The binder covers a surface formed mostly by the strands and loops of a lipocalin-like domain-containing protein from Rhizobium, with a few helical residues contributing. Aromatic, aliphatic, polar and charged side chains all lie within this patch.

Target sequence, possibly one domain of the protein: MTMVAHSIVHPAFADTKTLTGTWKLKRWVLEDVDTKEQKPSPFGERPAGCVFFSSGRILVLITAEDRKPAEGADGQSAAFRSLYTYSGKYRLENDRFITKIDIAGDQNWVGSEQQRTYRVDGDTLIIESVPATQAGKTLRGILEWEREP

Starting minibinder, 93 residues: SDEEVAAKLKSLTEQMKNAKSAEEAAKIANEWLDIAAKNPKVANKLSKDFADAFNPKVEKYGDKLDKPFIKFLYVSAKYGLDGGKPFLQQIMQ

Predicted structure:
């Protein structure tokens, strides 16, 4: 059936309910791509996190479970290793978003480009990393987020 | 002492190279990782050698080494072991 282009009323609201907003981390697991078994992330079973998507920019902040206030150089090193944070402008491509990182906790990430697969179902957001293989194990990160009103 | 810890970690790495079963590899990995968690600076200097010995066993024995492999990633992330860093960087970035 041929549609008349009177959808000119609005360009679809750029699917603003897909990513835009504030989200709180519910779960972070590593999935074995071959078996589908899920294992705790390196940040533990109950990491804390928040992610913001606004004006084409992502900002993410995640801290490992049982994180403690830093004491001395060793504590500061542990605090750095237990912190996952970056920001950048992103673009959407089908079921992915591509971020050009321009701010990060780890300076080595600045200037890199990150790809994530995502899906939104109402107030639930699932983000998946690109799979990585080591020692015959192909794992990817899966993060589940819940929209914060 | 740091010297005694390093000698033990090197010995466990050599035992890993020669491990003949998943059960043996898992026991060696758990012991190595427990010592590393208590002695991270010494262990870090030796962690790439450990990874080089351990990773082929993980590939060979598959699911039977899942628990020690996940422990290796966790200990590497928490205590800053360079041997686990390349994989952690791939799955985190």
């Amino acid at each position: 059936m041929t549609m008349v282009a009177h959808s000119i009323v609005h360009p679809a609201f750029a699917d603003t309910k897909t990513l835009t907003g504030t989200w709180k981390l519910k779960r972070w697991v590593l999935e074995d791509v071959d078996t589908k078994e899920q294992k705790p992330s390196p940040f533990g079973e109950r990491p804390a996190g928040c992610v913001f998507f606004s004006s084409g920019r992502i900002l993410v902040l995640i801290t490992a479970e049982d994180r403690k206030p830093a004491e001395g150089a060793d504590g500061q090193s542990a605090a750095f290793r237990s912190l996952y944070t970056y920001s950048g402008k992103y673009r959407l491509e089908n079921d992915r978003f591509i971020t050009k990182i321009d701010i990060a906790g780890d300076q080595n990430w600045v200037g890199s480009e990150q790809q994530r697969t995502y899906r939104v179902d109402g107030d639930t957001l699932i983000i998946e990393s690109v799979p990585a293989t080591q020692a015959g194990k192909t794992l990817r990160g899966i993060l589940e987020w819940e929209r914060e009103p | 002492s740091d010297e005694e810890v390093a000698a033990k970690l090197k010995s466990l790495t050599e035992q890993m190279k020669n491990a003949k079963s998943a059960e043996e590899a898992a026991k060696i990995a758990n012991e190595w990782l427990d010592i590393a968690a208590k002695n991270p600076k010494v262990a870090n200097k030796l962690s790439k050698d450990f990874a080089d010995a351990f990773n082929p066993k993980v590939e060979k024995y598959g699911d039977k080494l899942d628990k020690p492999f996940i422990k290796f990633l966790y200990v590497s992330a928490k205590y800053g072991l360079d041997g686990g860093k390349p994989f952690l960087q791939q799955i985190m970035q």

All structures and mutation effects described here come from computational assessment of the interface, not from experiments. Each design makes one mutation in the running best, initially the starting binder, and is compared with it.

## Design 1: Ala77→Tyr

Binder Ala77, in helix 4, only grazes target Pro42 and Arg81. What does a large aromatic side chain do here?

Result: The design is a better predicted binder and becomes the running best. Tyr77 rests against target Pro42 and Phe43, probably filling space that alanine leaves empty. Among other shifts, the backbone of binder Ile91 gains a hydrogen bond to target Ser129, while binder Gln93 loses one to target Ser112.

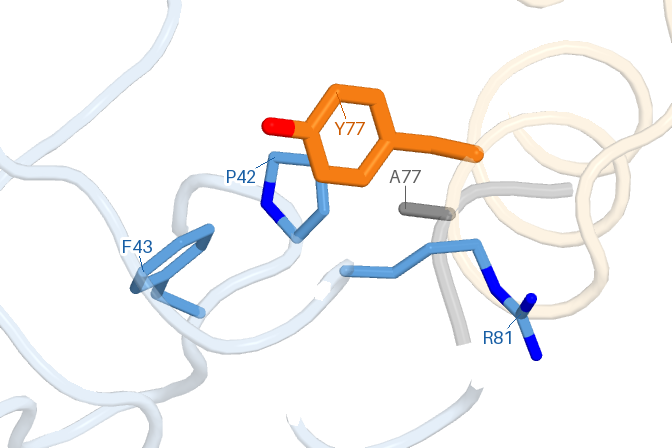
Ala77→Tyr, with the old side chain in gray, the new one in orange, and target Pro42, Phe43 and Arg81 in blue. In every panel, a dashed line is a polar contact in that particular model; only those that persist from model to model count as bonds in the text.

## Design 2: Tyr79→Ala

Binder Tyr79, in helix 4, makes marginal contact with target Arg81. What happens when its ring is removed?

Result: This design scores below the running best, so Tyr79 stays. Alanine is similarly marginal against Arg81, but binder Ile70 and Leu88 lose their packing with target Lys39 and Leu30, respectively. The tyrosine may help hold the binder in shape, since its direct contact does not explain the loss.

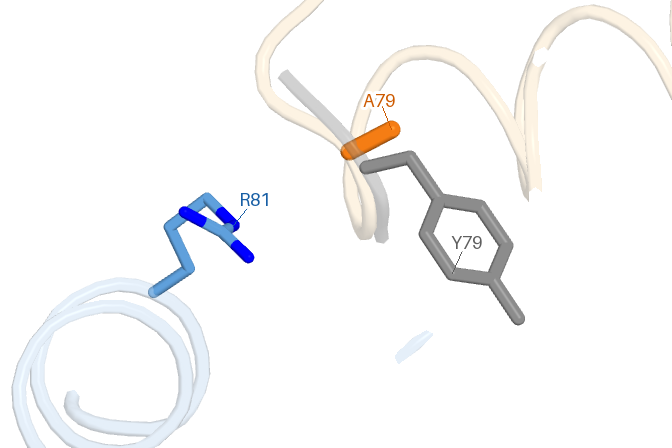
Tyr79→Ala beside target Arg81.

## Design 3: Leu73→Glu

Binder Leu73, also in helix 4, brushes target Leu139. How does an acidic replacement fare?

Result: The mutation is predicted to be damaging and is dropped. Glu73 finds no consistent partner on the target. A carboxylate may be costly so near a nonpolar surface, or the leucine may support the binder's own packing.

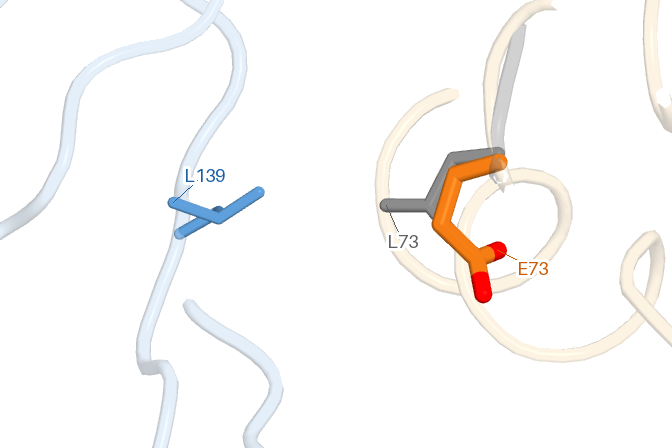
Leu73→Glu beside target Leu139.

## Design 4: Phe69→Asn

In helix 4, binder Phe69 lies against target Ala135 and Lys137. What follows from exchanging the ring for a small amide?

Result: The design is predicted to bind far worse, and Phe69 is retained. Asn69 makes no lasting contact, and packing also disappears between binder Val58 and target Lys137, and between binder Leu88 and target Leu30. The ring likely covers the hydrocarbon part of Lys137 and steadies the surrounding interface.

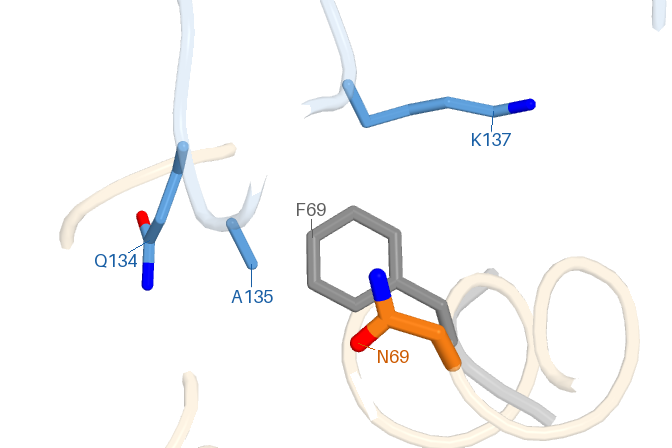
Phe69→Asn with target Gln134, Ala135 and Lys137.

## Design 5: Asn55→Tyr

Binder Asn55, in helix 3, touches Ala135 in a target loop. How does tyrosine compare?

Result: It is predicted to be advantageous and is carried forward. Tyr55 reaches target Gln134 as well as Ala135, although binder Phe69 gives up its contact with Ala135. The broad ring probably covers this stretch more fully than the short amide does.

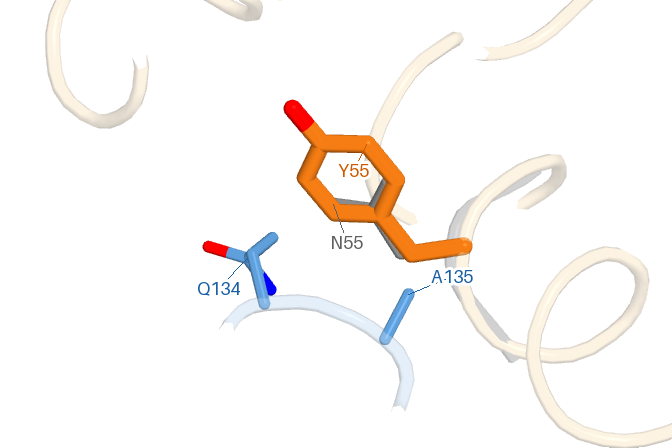
Asn55→Tyr with target Gln134 and Ala135.

## Design 6: Phe87→Asp

Binder Phe87, in helix 5, sits against target Ala132, Thr133, Gln134 and Leu139. What is the effect of a short, charged side chain here?

Result: The design scores far below the running best and is discarded. The binder can no longer be placed reliably on the target, so its contacts are unknown. A likely cause is that aspartate removes nonpolar packing and brings a charge to a patch with little to compensate for it.

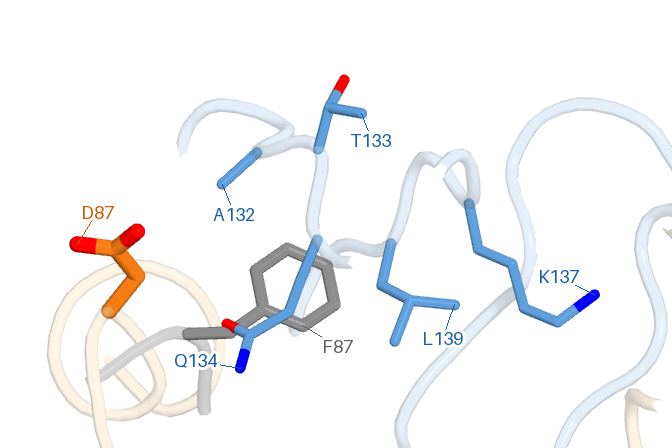
Phe87→Asp with target Ala132, Thr133, Gln134, Lys137 and Leu139.

## Design 7: Ile70→Trp

In the running best, binder Ile70 of helix 4 only skims target Lys39 and Leu139. What changes with tryptophan?

Result: This design is predicted to bind better and takes over as the running best. Trp70 lies against target Leu30, Lys39 and Leu139, its indole apparently wide enough to span the leucines and the lysine's hydrocarbon stem. That seems to outweigh losses elsewhere, including the hydrogen bond from the backbone of binder Gly62 to target Lys137.

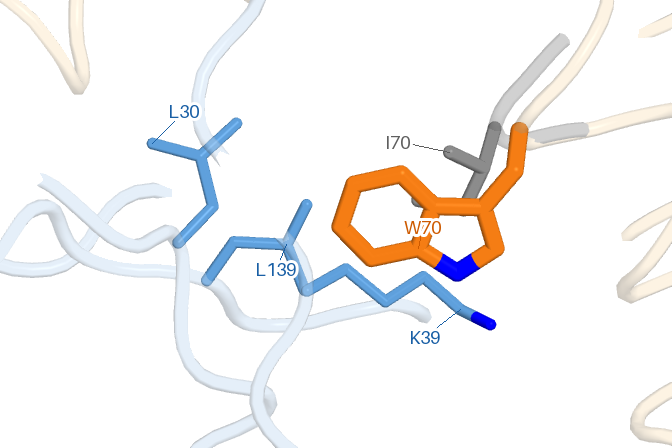
Ile70→Trp with target Leu30, Lys39 and Leu139.

## Design 8: Phe87→Tyr

Binder Phe87 still contacts target Ala132, Thr133, Gln134 and Leu139. What does adding a hydroxyl to its ring do?

Result: Predicted binding is about the same, and Phe87 stays. Tyr87 preserves the packing and hydrogen bonds to the backbone of target Ala132, Lys137 and Leu139. These bonds may simply repay the cost of taking the polar groups out of water.

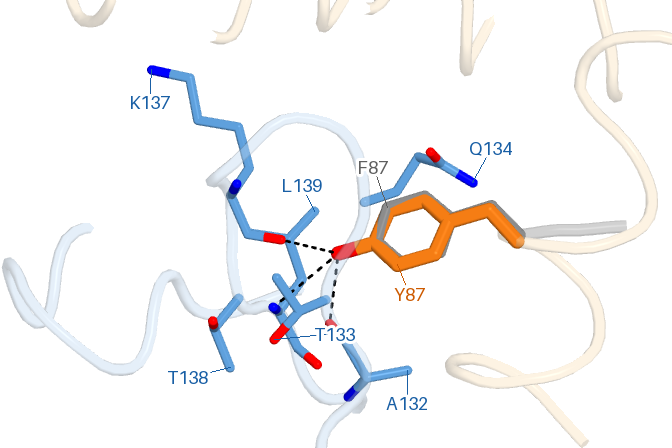
Phe87→Tyr with target Ala132, Thr133, Gln134, Lys137, Thr138 and Leu139.

## Design 9: Lys78→Glu

Binder Lys78, in helix 4, hydrogen bonds through its backbone to target Arg81. What comes of reversing its charge?

Result: The design scores about level with the running best and is not adopted. Glu78 makes the same backbone bond and gains no salt bridge with Arg81, which suggests that the side chain plays little part.

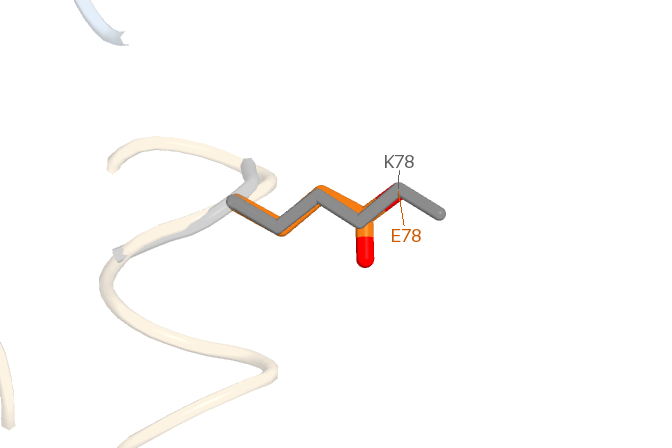
Lys78→Glu, with no target residue near enough to be drawn.

## Design 10: Phe87→Leu

The ring of binder Phe87 covers target Ala132, Thr133, Gln134 and Leu139. How does a smaller, aliphatic side chain perform?

Result: Leucine is predicted to be tolerated, without a clear gain, so the running best is unchanged. Leu87 retains the contacts except that with Thr133. Binder Gln93 gains a hydrogen bond to target Trp109, while binder Ile91 loses its backbone bond with target Gly141. Taken with tyrosine and aspartate, this suggests that position 87 needs hydrophobic bulk, aromatic or otherwise.

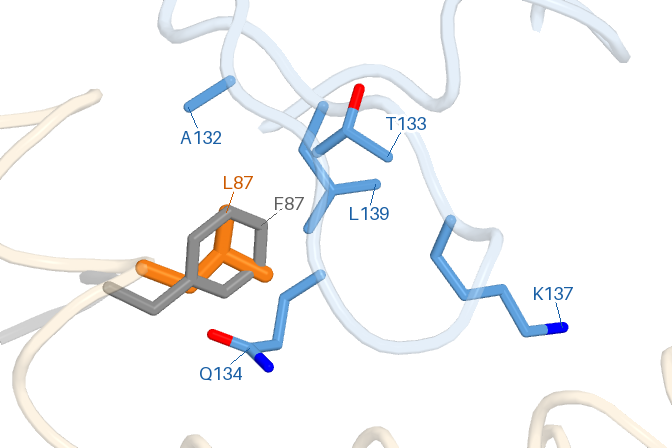
Phe87→Leu with target Ala132, Thr133, Gln134, Lys137 and Leu139.

## Design 11: Lys78→Ile

Binder Lys78 meets target Arg81 through its main chain. What if the side chain becomes branched and nonpolar?

Result: The design is a comparable predicted binder, and Lys78 remains. Ile78 keeps the bond to Arg81. Basic, acidic and nonpolar residues all fare alike here, probably because each supplies the same backbone.

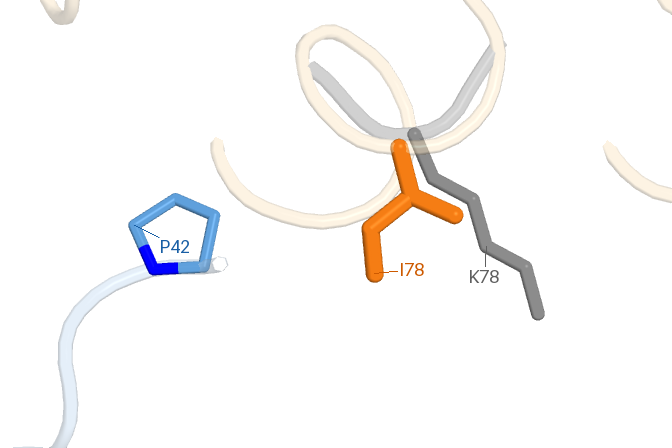
Lys78→Ile near target Pro42.

## Design 12: Gln93→Leu

The binder's C-terminal Gln93 leans on target Trp109, and its backbone hydrogen bonds to target Arg116. How does leucine behave in its place?

Result: It scores roughly the same and is not carried forward. Leu93 keeps these interactions, and its backbone also bonds to target Gln114. The glutamine amide appears dispensable, since either side chain can rest on the tryptophan.

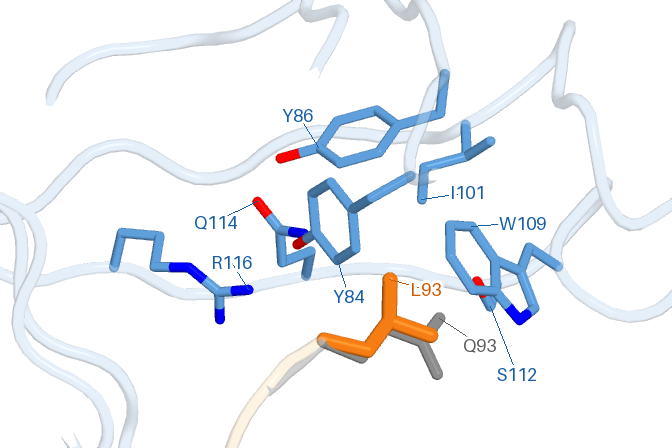
Gln93→Leu amid target residues including Trp109, Ser112, Gln114 and Arg116.

## Design 13: Ile91→Lys

Binder Ile91, in helix 5, nestles among target Leu30, Ala132, Leu139 and Arg140, while its backbone hydrogen bonds to target Ser129 and Gly141. What does lysine do here?

Result: The design is a far poorer predicted binder and is set aside. Lys91 loses those contacts and only grazes target Arg116. Binder Asp63 also loses its salt bridge to target Lys137, and binder Met92 parts from target Phe43. The largely nonpolar site probably cannot bury a charge, so the binder shifts.

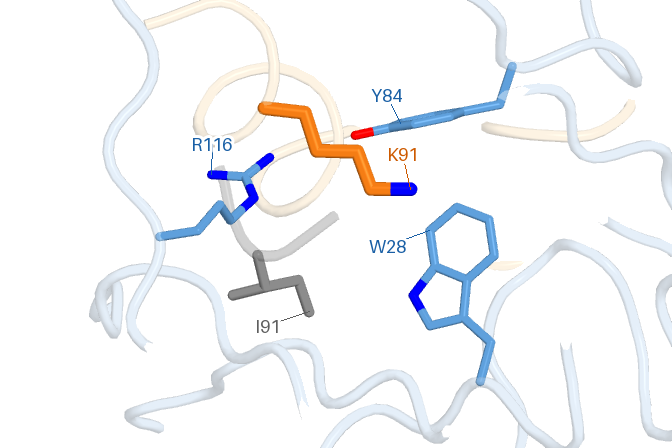
Ile91→Lys, with the old binder overlaid on the new pose, near target Trp28, Tyr84 and Arg116.

## Design 14: Lys41→Asp

Binder Lys41, in helix 3, forms a salt bridge with target Asp74. What happens when it becomes acidic too?

Result: The mutation is predicted to be roughly neutral, and Lys41 is kept. Asp41 has no persistent contact with the target. The lost bridge seems to contribute little, as is common for ion pairs exposed to water.

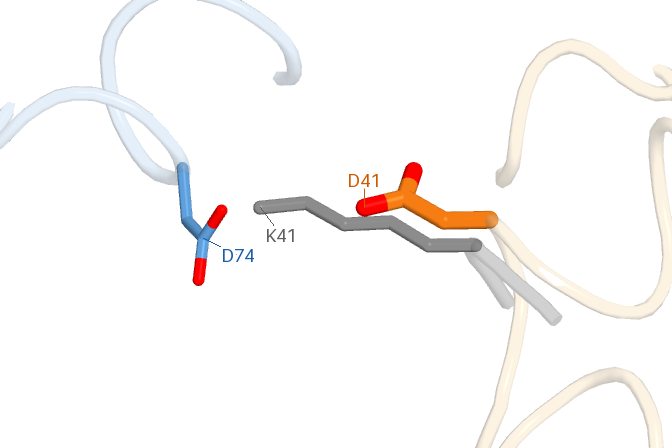
Lys41→Asp with target Asp74.

## Design 15: Gly80→Gln

Gly80, in a binder loop, lies just within reach of target Arg81. What is the effect of giving it a polar side chain?

Result: The design is predicted to bind about as well as the running best, which stays in place. Gln80 settles against Arg81, while the salt bridge between binder Lys41 and target Asp74 disappears. The added contact may be too peripheral to matter.

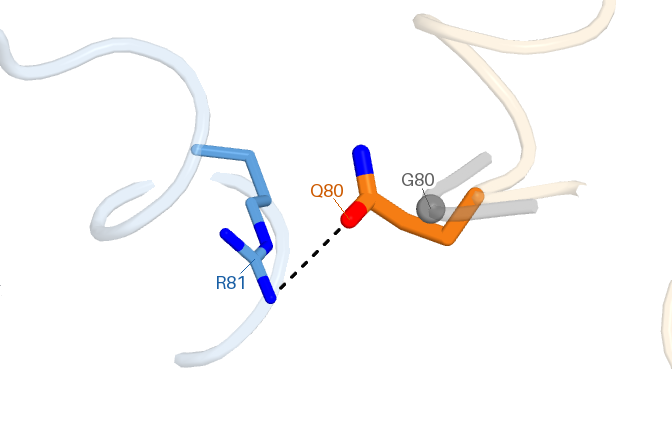
Gly80→Gln beside target Arg81.

## Design 16: Trp70→Asp

Binder Trp70 spans target Leu30, Lys39 and Leu139. How does aspartate fare among these neighbors?

Result: The mutation is predicted to be damaging, so Trp70 stays. Asp70 touches Lys39 and forms a salt bridge with it, but reaches neither leucine. Binder Tyr74 also loses its hydrogen bond to the backbone of target Pro40. The ion pair apparently cannot replace the indole's broad nonpolar cover.

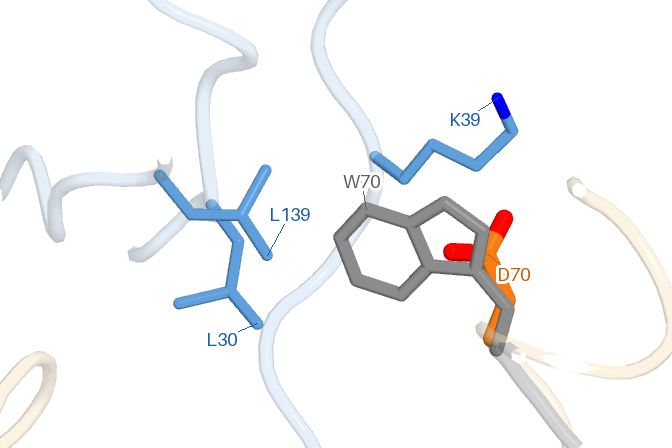
Trp70→Asp with target Leu30, Lys39 and Leu139.

## The overall best and its lessons

Design 7 is the overall best, carrying Asn55→Tyr + Ile70→Trp + Ala77→Tyr. It is a far better predicted binder than the start, and its interface is modelled with confidence.

Final sequence: SDEEVAAKLKSLTEQMKNAKSAEEAAKIANEWLDIAAKNPKVANKLSKDFADAFYPKVEKYGDKLDKPFWKFLYVSYKYGLDGGKPFLQQIMQ

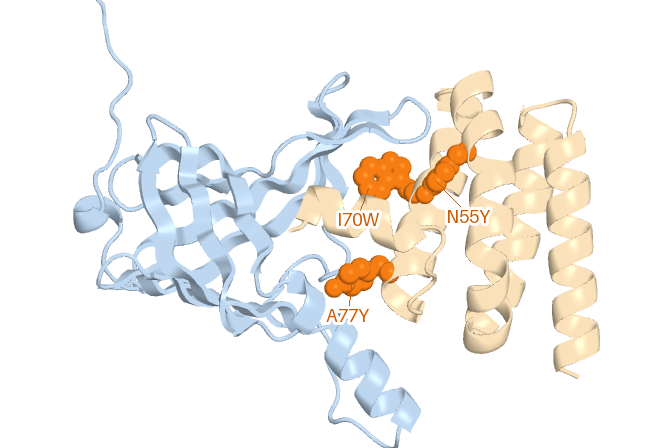
The whole final complex, with the target in pale blue, the binder in pale orange and the side chains changed from the start as orange spheres.

The predictions favor broad nonpolar contact with this target. Large aromatic side chains suit binder position 55 over target Gln134 and Ala135, position 70 across target Leu30, Lys39 and Leu139, and position 77 against target Pro42 and Phe43.

Binder positions 69, 87 and 91 appear to anchor the interface. The predictions support keeping Phe69 against target Lys137, Ile91 among target Leu30, Ala132 and Leu139, and a bulky hydrophobic residue at 87, where phenylalanine, tyrosine and leucine serve about equally. They also favor retaining binder Leu73 and Tyr79 despite their slight contact with the target. Binder Met92 lies against target Trp28, Pro42 and Phe43, but its importance is untested. Binder positions 41, 78, 80 and 93 accept the substitutions tried with little predicted change.

The changes to avoid, by these predictions, are charges in place of the hydrophobic residues at binder positions 70, 73, 87 and 91, and small side chains in place of the rings at 69 and 79. An added hydrogen bond or salt bridge does not ensure better predicted binding here, least of all when it costs nonpolar packing.